# Designing a nanobody against a Streptomyces SH3 domain-containing protein

The target is an SH3 domain-containing protein from Streptomyces.

Target sequence: MGMRQMKRKAGAVLVATALLTGVSGFAAASSAQAAEAATCWGTNVTNNSSLETTMKGTYNLKVGVGTVCGNVRSVSTGSTFYVWCGAINPDSGVLWFLGRVKGDPTSKIGYMSSDNLNYVSGTWSYC

Starting nanobody, numbered sequentially rather than by an antibody scheme: DVQLVESGGGLVQPGGSLRLSCAASESISPLNVMAWYRQGPGEQRELVAVITNQGQTRYADSVKGRFTISRDNAKNMVYLLMSNLRPEDTAVYYCNRNGRTPWGQGTQVTVSS

The predicted pose of the binder on its target:
Amino acid sequence: MGMRQMKRKAGAVLVATALLTGVSGFAAASSAQAAEAATCWGTNVTNNSSLETTMKGTYNLKVGVGTVCGNVRSVSTGSTFYVWCGAINPDSGVLWFLGRVKGDPTSKIGYMSSDNLNYVSGTWSYC
Amino acid sequence: DVQLVESGGGLVQPGGSLRLSCAASESISPLNVMAWYRQGPGEQRELVAVITNQGQTRYADSVKGRFTISRDNAKNMVYLLMSNLRPEDTAVYYCNRNGRTPWGQGTQVTVSS
């Protein structure tokens, strides 16, 4: 089950607001403006889930937990996404899933926002 | 949009207990988590506790062993049982779905002698 749960380097969310988090590195996302930067969060890599989903639309698979993270690749509407584990972005509170796209010959894993997915079957656990 | 209404806050002495409630206007997707956040005076909002639709829970280190998040999916309710409260737990507490807007107005918890 990975490292200390939400313990990652903290960043900024939008609006010029000083991000102040506890020792866990949380950043609250009220109306904050990230004038300088938002943080791309990571997780340990583990496959402890059976959740199967499909893409609601065409979105990028990300290298980390957050929209500010770099892209692995575009994933088309209707593609099956197999979930390995989930993590909450500590800045935005959004649930993201680490997983892989069915049939991808590169077998690359990456992060997808739960908002981009339709439920198919199974369950998920934290990374 | 799902509307969330927090309640159950109040003034309590150190060492006391409170139970917060969050009523959701409709069922929450199995892909969403429900969470409690808090924002103290002059502080940023911080994550306190999370519960999945399967009942799995996670807590901030500052509240582990003292706070319990739970949910009743049939009633679209999420709860936060707070025990052994300390002055540093004083904050406005917010219930939230998957970190997305809209946020409710929150419920004030004040721990003071």

Every structure and binding outcome here comes from prediction, not measurement.

## 1. Arg58Trp + Gly99Phe + Arg100Lys

In the starting binder, our first parent, Arg58 of CDR2 rests against target Tyr126. In CDR3, Gly99 shares a backbone hydrogen bond with target Gly93, while Arg100 touches target Val94 and forms a salt bridge with Asp115.

Predicted affinity decreases sharply. The variant cannot be placed reliably on the target, so its contacts are unknown, and no single change can be blamed.

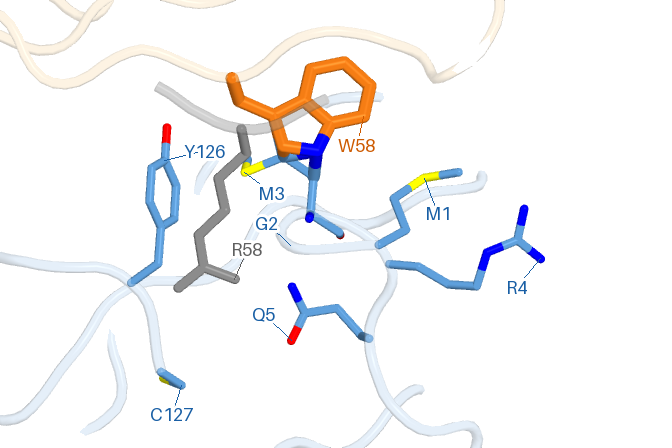
Arg58Trp near target Met3 and Tyr126, with the old side chain gray, the new one orange and target residues blue. Dashes in these pictures mark polar contacts in a single prediction; the description keeps to bonds found in a majority of the models.

## 2. Pro30Leu + Thr52Val + Gly99Asp

Binder Pro30, in CDR1, lies against target Tyr119. Binder Thr52, in CDR2, meets target Trp124 and Tyr126, and binder Gly99 bonds to target Gly93.

This variant ranks far lower than the parent, with no dependable binding geometry. Both variants so far replace Gly99, which may sit where a side chain does not fit, although the accompanying changes could also be responsible.

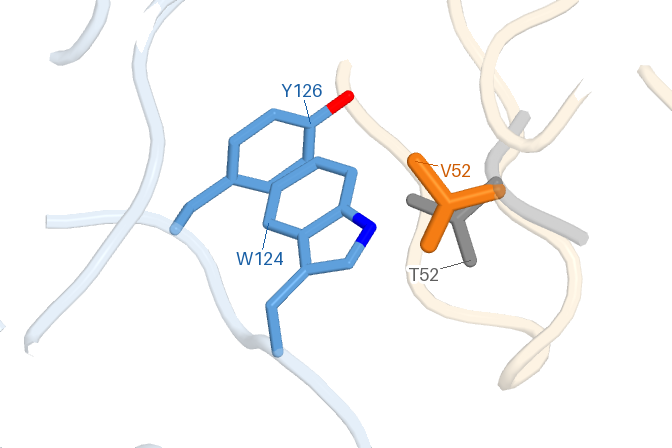
Thr52Val overlaid on the parent's pose, beside target Trp124 and Tyr126.

## 3. Asn98Phe

Asn98, in the binder's CDR3, hydrogen-bonds to the backbone of target Leu95 and to the target's helical residues Ser114 and Asp115.

The change is expected to hurt badly, and no credible complex emerges. A phenyl ring is bulky and cannot replace an amide's hydrogen bonds, so it probably suits this polar site poorly.

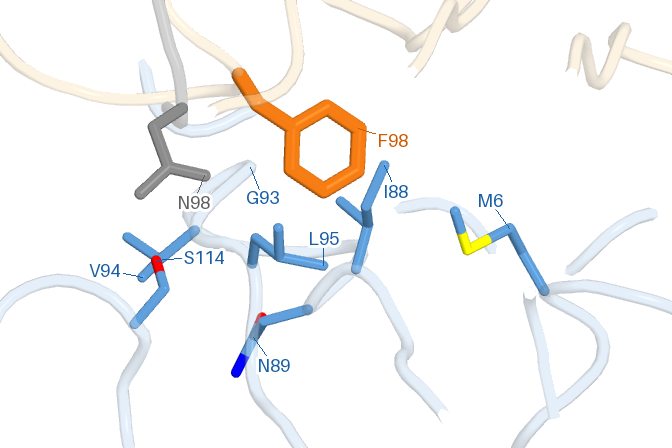
Asn98Phe overlaid on the parent's pose, near target Leu95 and Ser114.

## 4. Asn53Asp + Arg58Leu

Both positions lie in CDR2. Asn53 has no stable target contact, while Arg58 leans on target Tyr126.

The modelled interface improves, and this variant becomes the parent. Binder Asp53 grazes target Trp124, and binder Leu58 keeps the tyrosine contact. Leucine may suit that aromatic neighbor better, but the gain could come from either change.

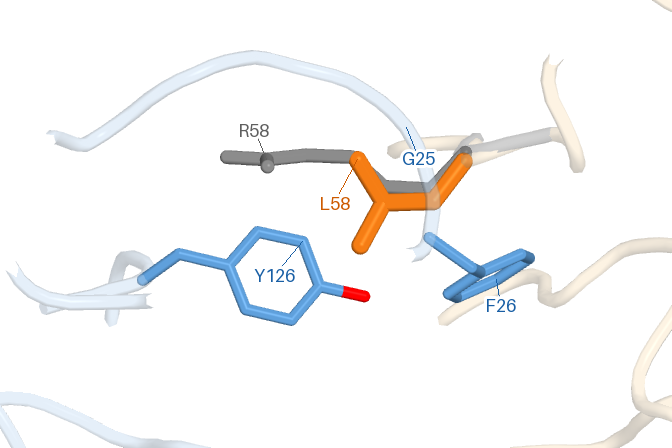
Arg58Leu near target Phe26 and Tyr126, with the earlier binder overlaid on the new pose.

## 5. Leu31Ile

Leu31 of CDR1 sits in a largely hydrophobic patch formed by target Leu51, Thr53, Phe97, Leu117, Asn118 and Tyr119. Its backbone bonds to target Ser114.

Predicted affinity increases, and the change is kept. Ile31 gives up the polar Thr53 and Asn118 but retains the other partners. Elsewhere, hydrogen bonds appear from binder Pro30 to target Trp124 and from binder Tyr37 to target Ser92, while binder Val33, Gln54 and Leu58 lose some packing. Isoleucine's different branching may seat the loop more favorably.

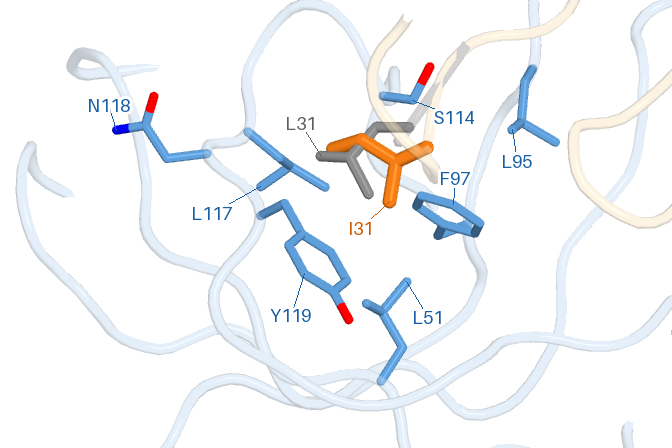
Leu31Ile among target Leu51, Phe97, Leu117 and Tyr119.

## 6. Asp53Ser + Asn98Asp

In this parent, binder Asp53 has no lasting target contact, and binder Asn98 bonds to target Ser114 and the Leu95 backbone.

The pair is predicted to diminish binding greatly, leaving the binder's placement uncertain. Aspartate at 98 is the likelier cause, since it removes a hydrogen-bond donor and would bring negative charge near target Asp115.

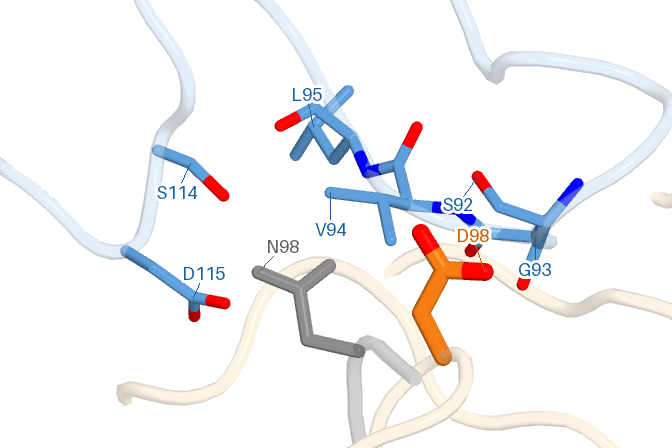
Asn98Asp overlaid on the parent's pose, near target Leu95, Ser114 and Asp115.

## 7. Gln56Glu

Gln56 of CDR2 lies against target Tyr126. Glutamate has a similar shape but carries a negative charge.

Predicted affinity is essentially unchanged, so the parent stays. Glu56 makes the same contact, suggesting that its charge finds no useful partner in this setting.

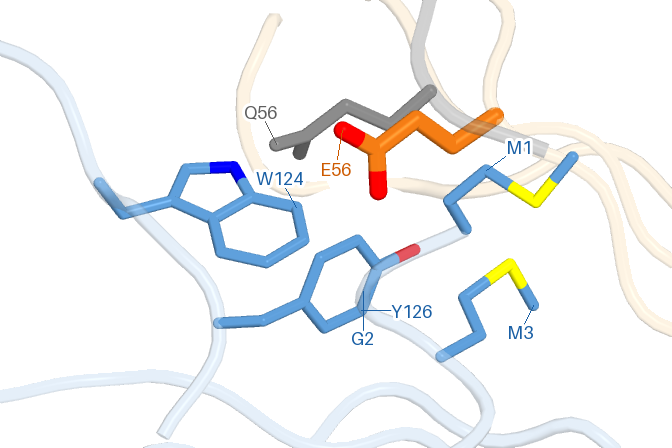
Gln56Glu beside target Trp124 and Tyr126.

## 8. Met34Ile + Thr52Ser + Thr57Ala

Binder Thr52 touches target Trp124. Neither Met34 in CDR1 nor Thr57 in CDR2 contacts the target consistently.

The variant ranks higher, and all three changes carry forward. Ser52 still meets the tryptophan, Ala57 brushes target Tyr126, and Ile34 remains without a stable contact. Binder Val33 regains target Trp124, and binder Gln56 gains contact with target Ser125 and a backbone bond to Tyr126, although binder Ile31 and Gln54 lose hydrogen bonds. Smaller side chains may let CDR2 settle along this target loop, but their separate effects are unknown.

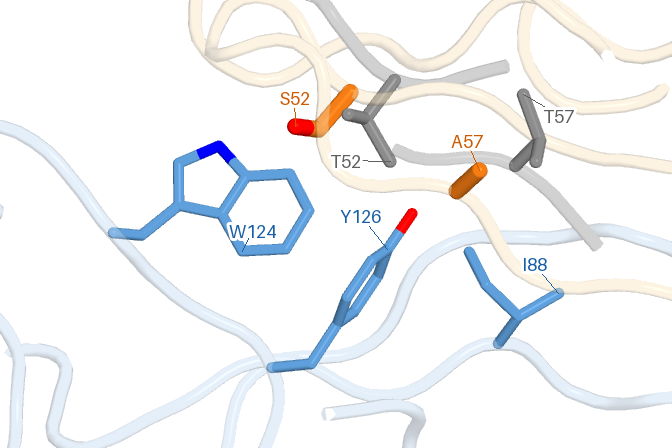
Thr52Ser + Thr57Ala near target Ile88, Trp124 and Tyr126.

## 9. Ser52Tyr + Ala57Trp

Aromatic rings replace binder Ser52, which touches target Trp124, and binder Ala57, which only just reaches target Tyr126.

Predicted affinity decreases steeply, and no trustworthy pose results. The rings plausibly crowd a surface already occupied by the target's own aromatic side chains.

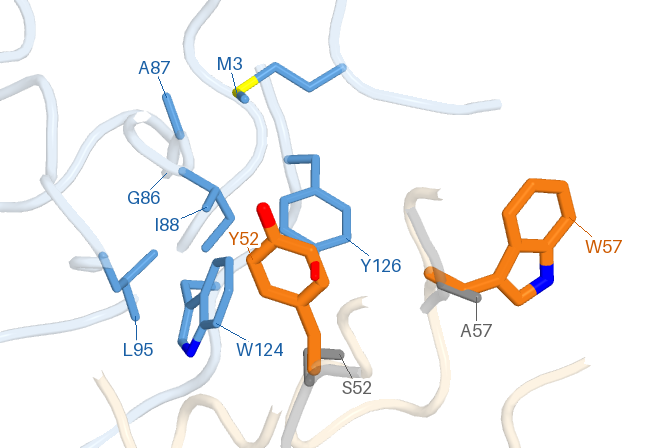
Ser52Tyr + Ala57Trp overlaid on the parent's pose, near target Ile88, Trp124 and Tyr126.

## 10. Asn98Arg

Binder Asn98 now hydrogen-bonds to target Ser114 and Asp115.

The modelled interface deteriorates markedly. Arg98 forms a salt bridge with Asp115 but loses the Ser114 bond, and binder Gln56 loses its backbone bond to target Tyr126. Complementary charge apparently cannot make up for the fit of a short amide.

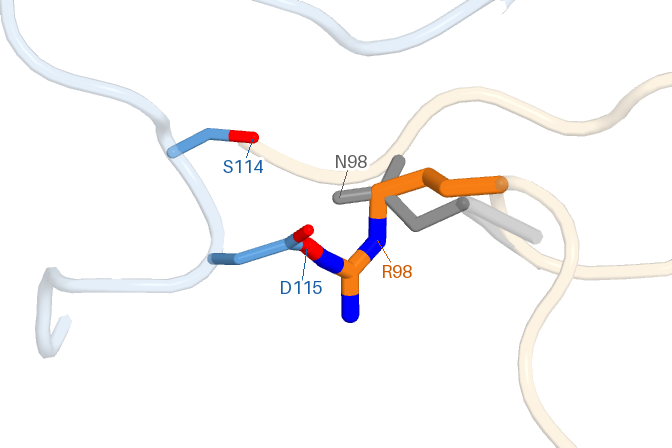
Asn98Arg beside target Ser114 and Asp115, with the earlier binder overlaid on the new pose.

## 11. Pro30Ile + Val33Ile

In CDR1, Pro30 touches target Tyr119 and bonds through its backbone to Trp124. Binder Val33 nestles among target Ile88, Leu95 and Trp124.

Together the changes are expected to hurt severely. Ile30 keeps proline's contacts and now presses against the tryptophan, while Ile33 loses touch with it. Binder Gln56 also loses its contact with target Ser125 and its bond to Tyr126. Added bulk, or the loss of proline's rigidity, may disturb the fit along this target loop.

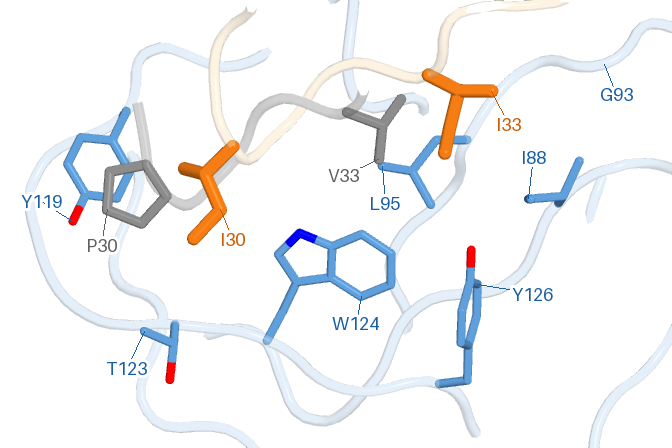
Pro30Ile + Val33Ile among target Ile88, Leu95, Tyr119 and Trp124.

## 12. Ser52Val + Leu58Arg

Binder Ser52 contacts target Trp124, and binder Leu58 contacts target Met3 and Tyr126.

This variant ranks far below the parent. The aromatic contacts survive, but the pose shifts: position 58 loses target Met3, binder Val33 leaves target Trp124, and binder Gln56 loses the same contacts as in variant 11. The result fits a preference for serine at 52 or leucine at 58 without separating them.

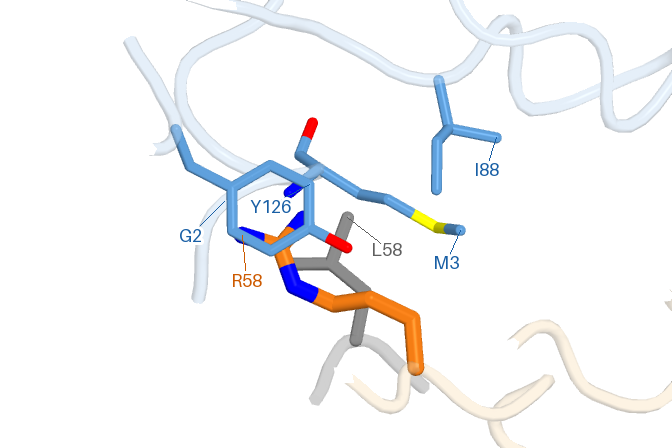
Leu58Arg near target Met3, Ile88 and Tyr126.

## 13. Gln56Glu + Thr101Lys

Binder Gln56 now lies along target Ser125 and Tyr126, with hydrogen bonds to Trp124 and Tyr126. Thr101, in CDR3, has no persistent target contact.

The pair is predicted to boost binding and is carried forward. Glu56 gives up the Trp124 bond, keeps the other contacts, and adds bonds to target Ser125 and the Tyr126 backbone. Lys101 finds no steady partner. Glutamate made no clear difference in variant 7, so the remodelled CDR2 may now position it better, though an indirect effect of lysine remains possible.

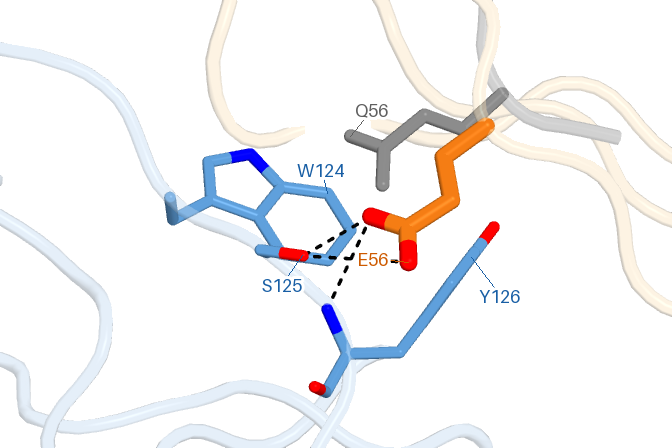
Gln56Glu alongside target Trp124, Ser125 and Tyr126.

## 14. Asn98His + Gly99His

Binder Asn98 bonds to target Ser114 and Asp115, and binder Gly99 pairs with the backbone of target Gly93.

Predicted affinity decreases. His98 preserves the hydrogen bonds and touches target Leu95, but His99 has no stable contact. The lost backbone pairing is a likely cause, while the retained bonds may explain why the drop is milder than in earlier variants at these positions.

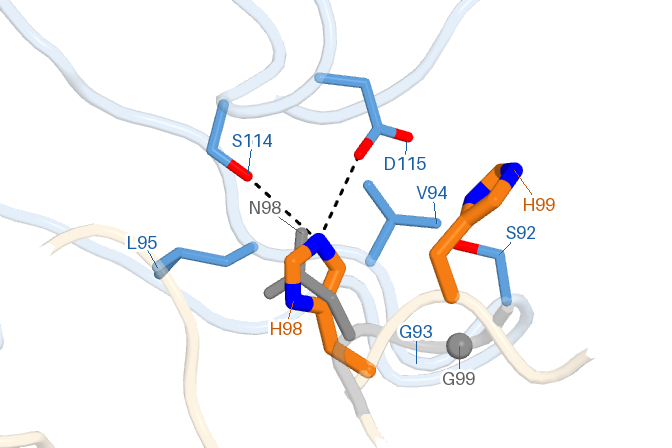
Asn98His + Gly99His near target Gly93, Leu95, Ser114 and Asp115.

## 15. Ile31Asp + Gly99Leu

Binder Ile31 sits among target Leu51, Phe97, Leu117 and Tyr119, while binder Gly99 holds the backbone of target Gly93.

The variant ranks much lower and has no reliable docked arrangement. Burying a carboxylate in a hydrophobic patch is probably costly, and replacing glycine may add to the penalty.

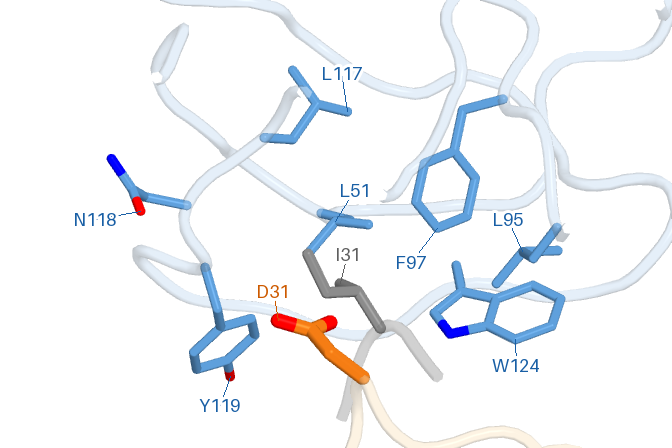
Ile31Asp overlaid on the parent's pose, among target Leu51, Phe97, Leu117 and Tyr119.

## 16. Ile31Trp + Tyr59Phe

Binder Ile31 occupies the same hydrophobic patch, and Tyr59 of CDR2 touches target Met1.

The modelled interface deteriorates greatly. Trp31 reaches additional target residues, including Thr53, Leu95 and Asn118, while Phe59 merely skims target Met3. The pose shifts, and although new hydrogen bonds form, those from binder Pro30 to target Trp124 and from binder Asn98 to target Asp115 disappear. The large ring may displace the binder, though the change at 59 could contribute.

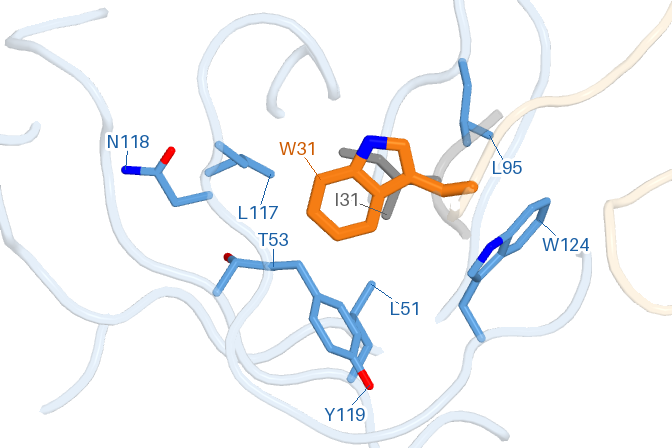
Ile31Trp among target Leu51, Leu95, Leu117 and Tyr119.

## What the target wants from a binder

The best design is variant 13, whose predicted affinity is far above that of the start. It carries Leu31Ile + Met34Ile + Thr52Ser + Asn53Asp + Gln56Glu + Thr57Ala + Arg58Leu + Thr101Lys.

Final sequence: DVQLVESGGGLVQPGGSLRLSCAASESISPINVIAWYRQGPGEQRELVAVISDQGEALYADSVKGRFTISRDNAKNMVYLLMSNLRPEDTAVYYCNRNGRKPWGQGTQVTVSS

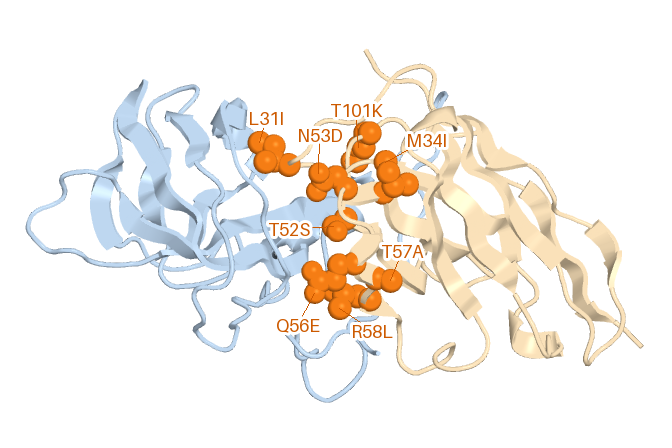
The whole final complex, with the target pale blue, the binder pale orange and side chains that differ from the start as orange spheres.

In CDR1, the predictions favor moderately sized hydrophobic residues. Binder Ile31, the only gain traced to a single change, fits against target Leu51, Phe97, Leu117 and Tyr119, with binder Pro30 and Val33 engaging target Trp124.

In CDR2, they favor a close fit along target Trp124 to Tyr126: small residues at 52 and 57, a hydrogen-bonding glutamate at 56 and leucine at 58. These preferences rest on combined changes.

In CDR3, they favor asparagine at 98 for target Ser114 and Asp115, and glycine at 99 for backbone pairing with target Gly93. Every variant replacing Gly99 ranks lower, although none changes it alone. Binder Arg100 keeps its salt bridge to target Asp115, despite the nearby positive charge of target Lys56.

The predictions argue against charge or a large ring at binder position 31, enlarging 30 and 33 together, aromatic bulk at 52 and 57, and replacing Asn98 or Gly99. Extra contacts or a new salt bridge are not expected to help when they cost the existing fit.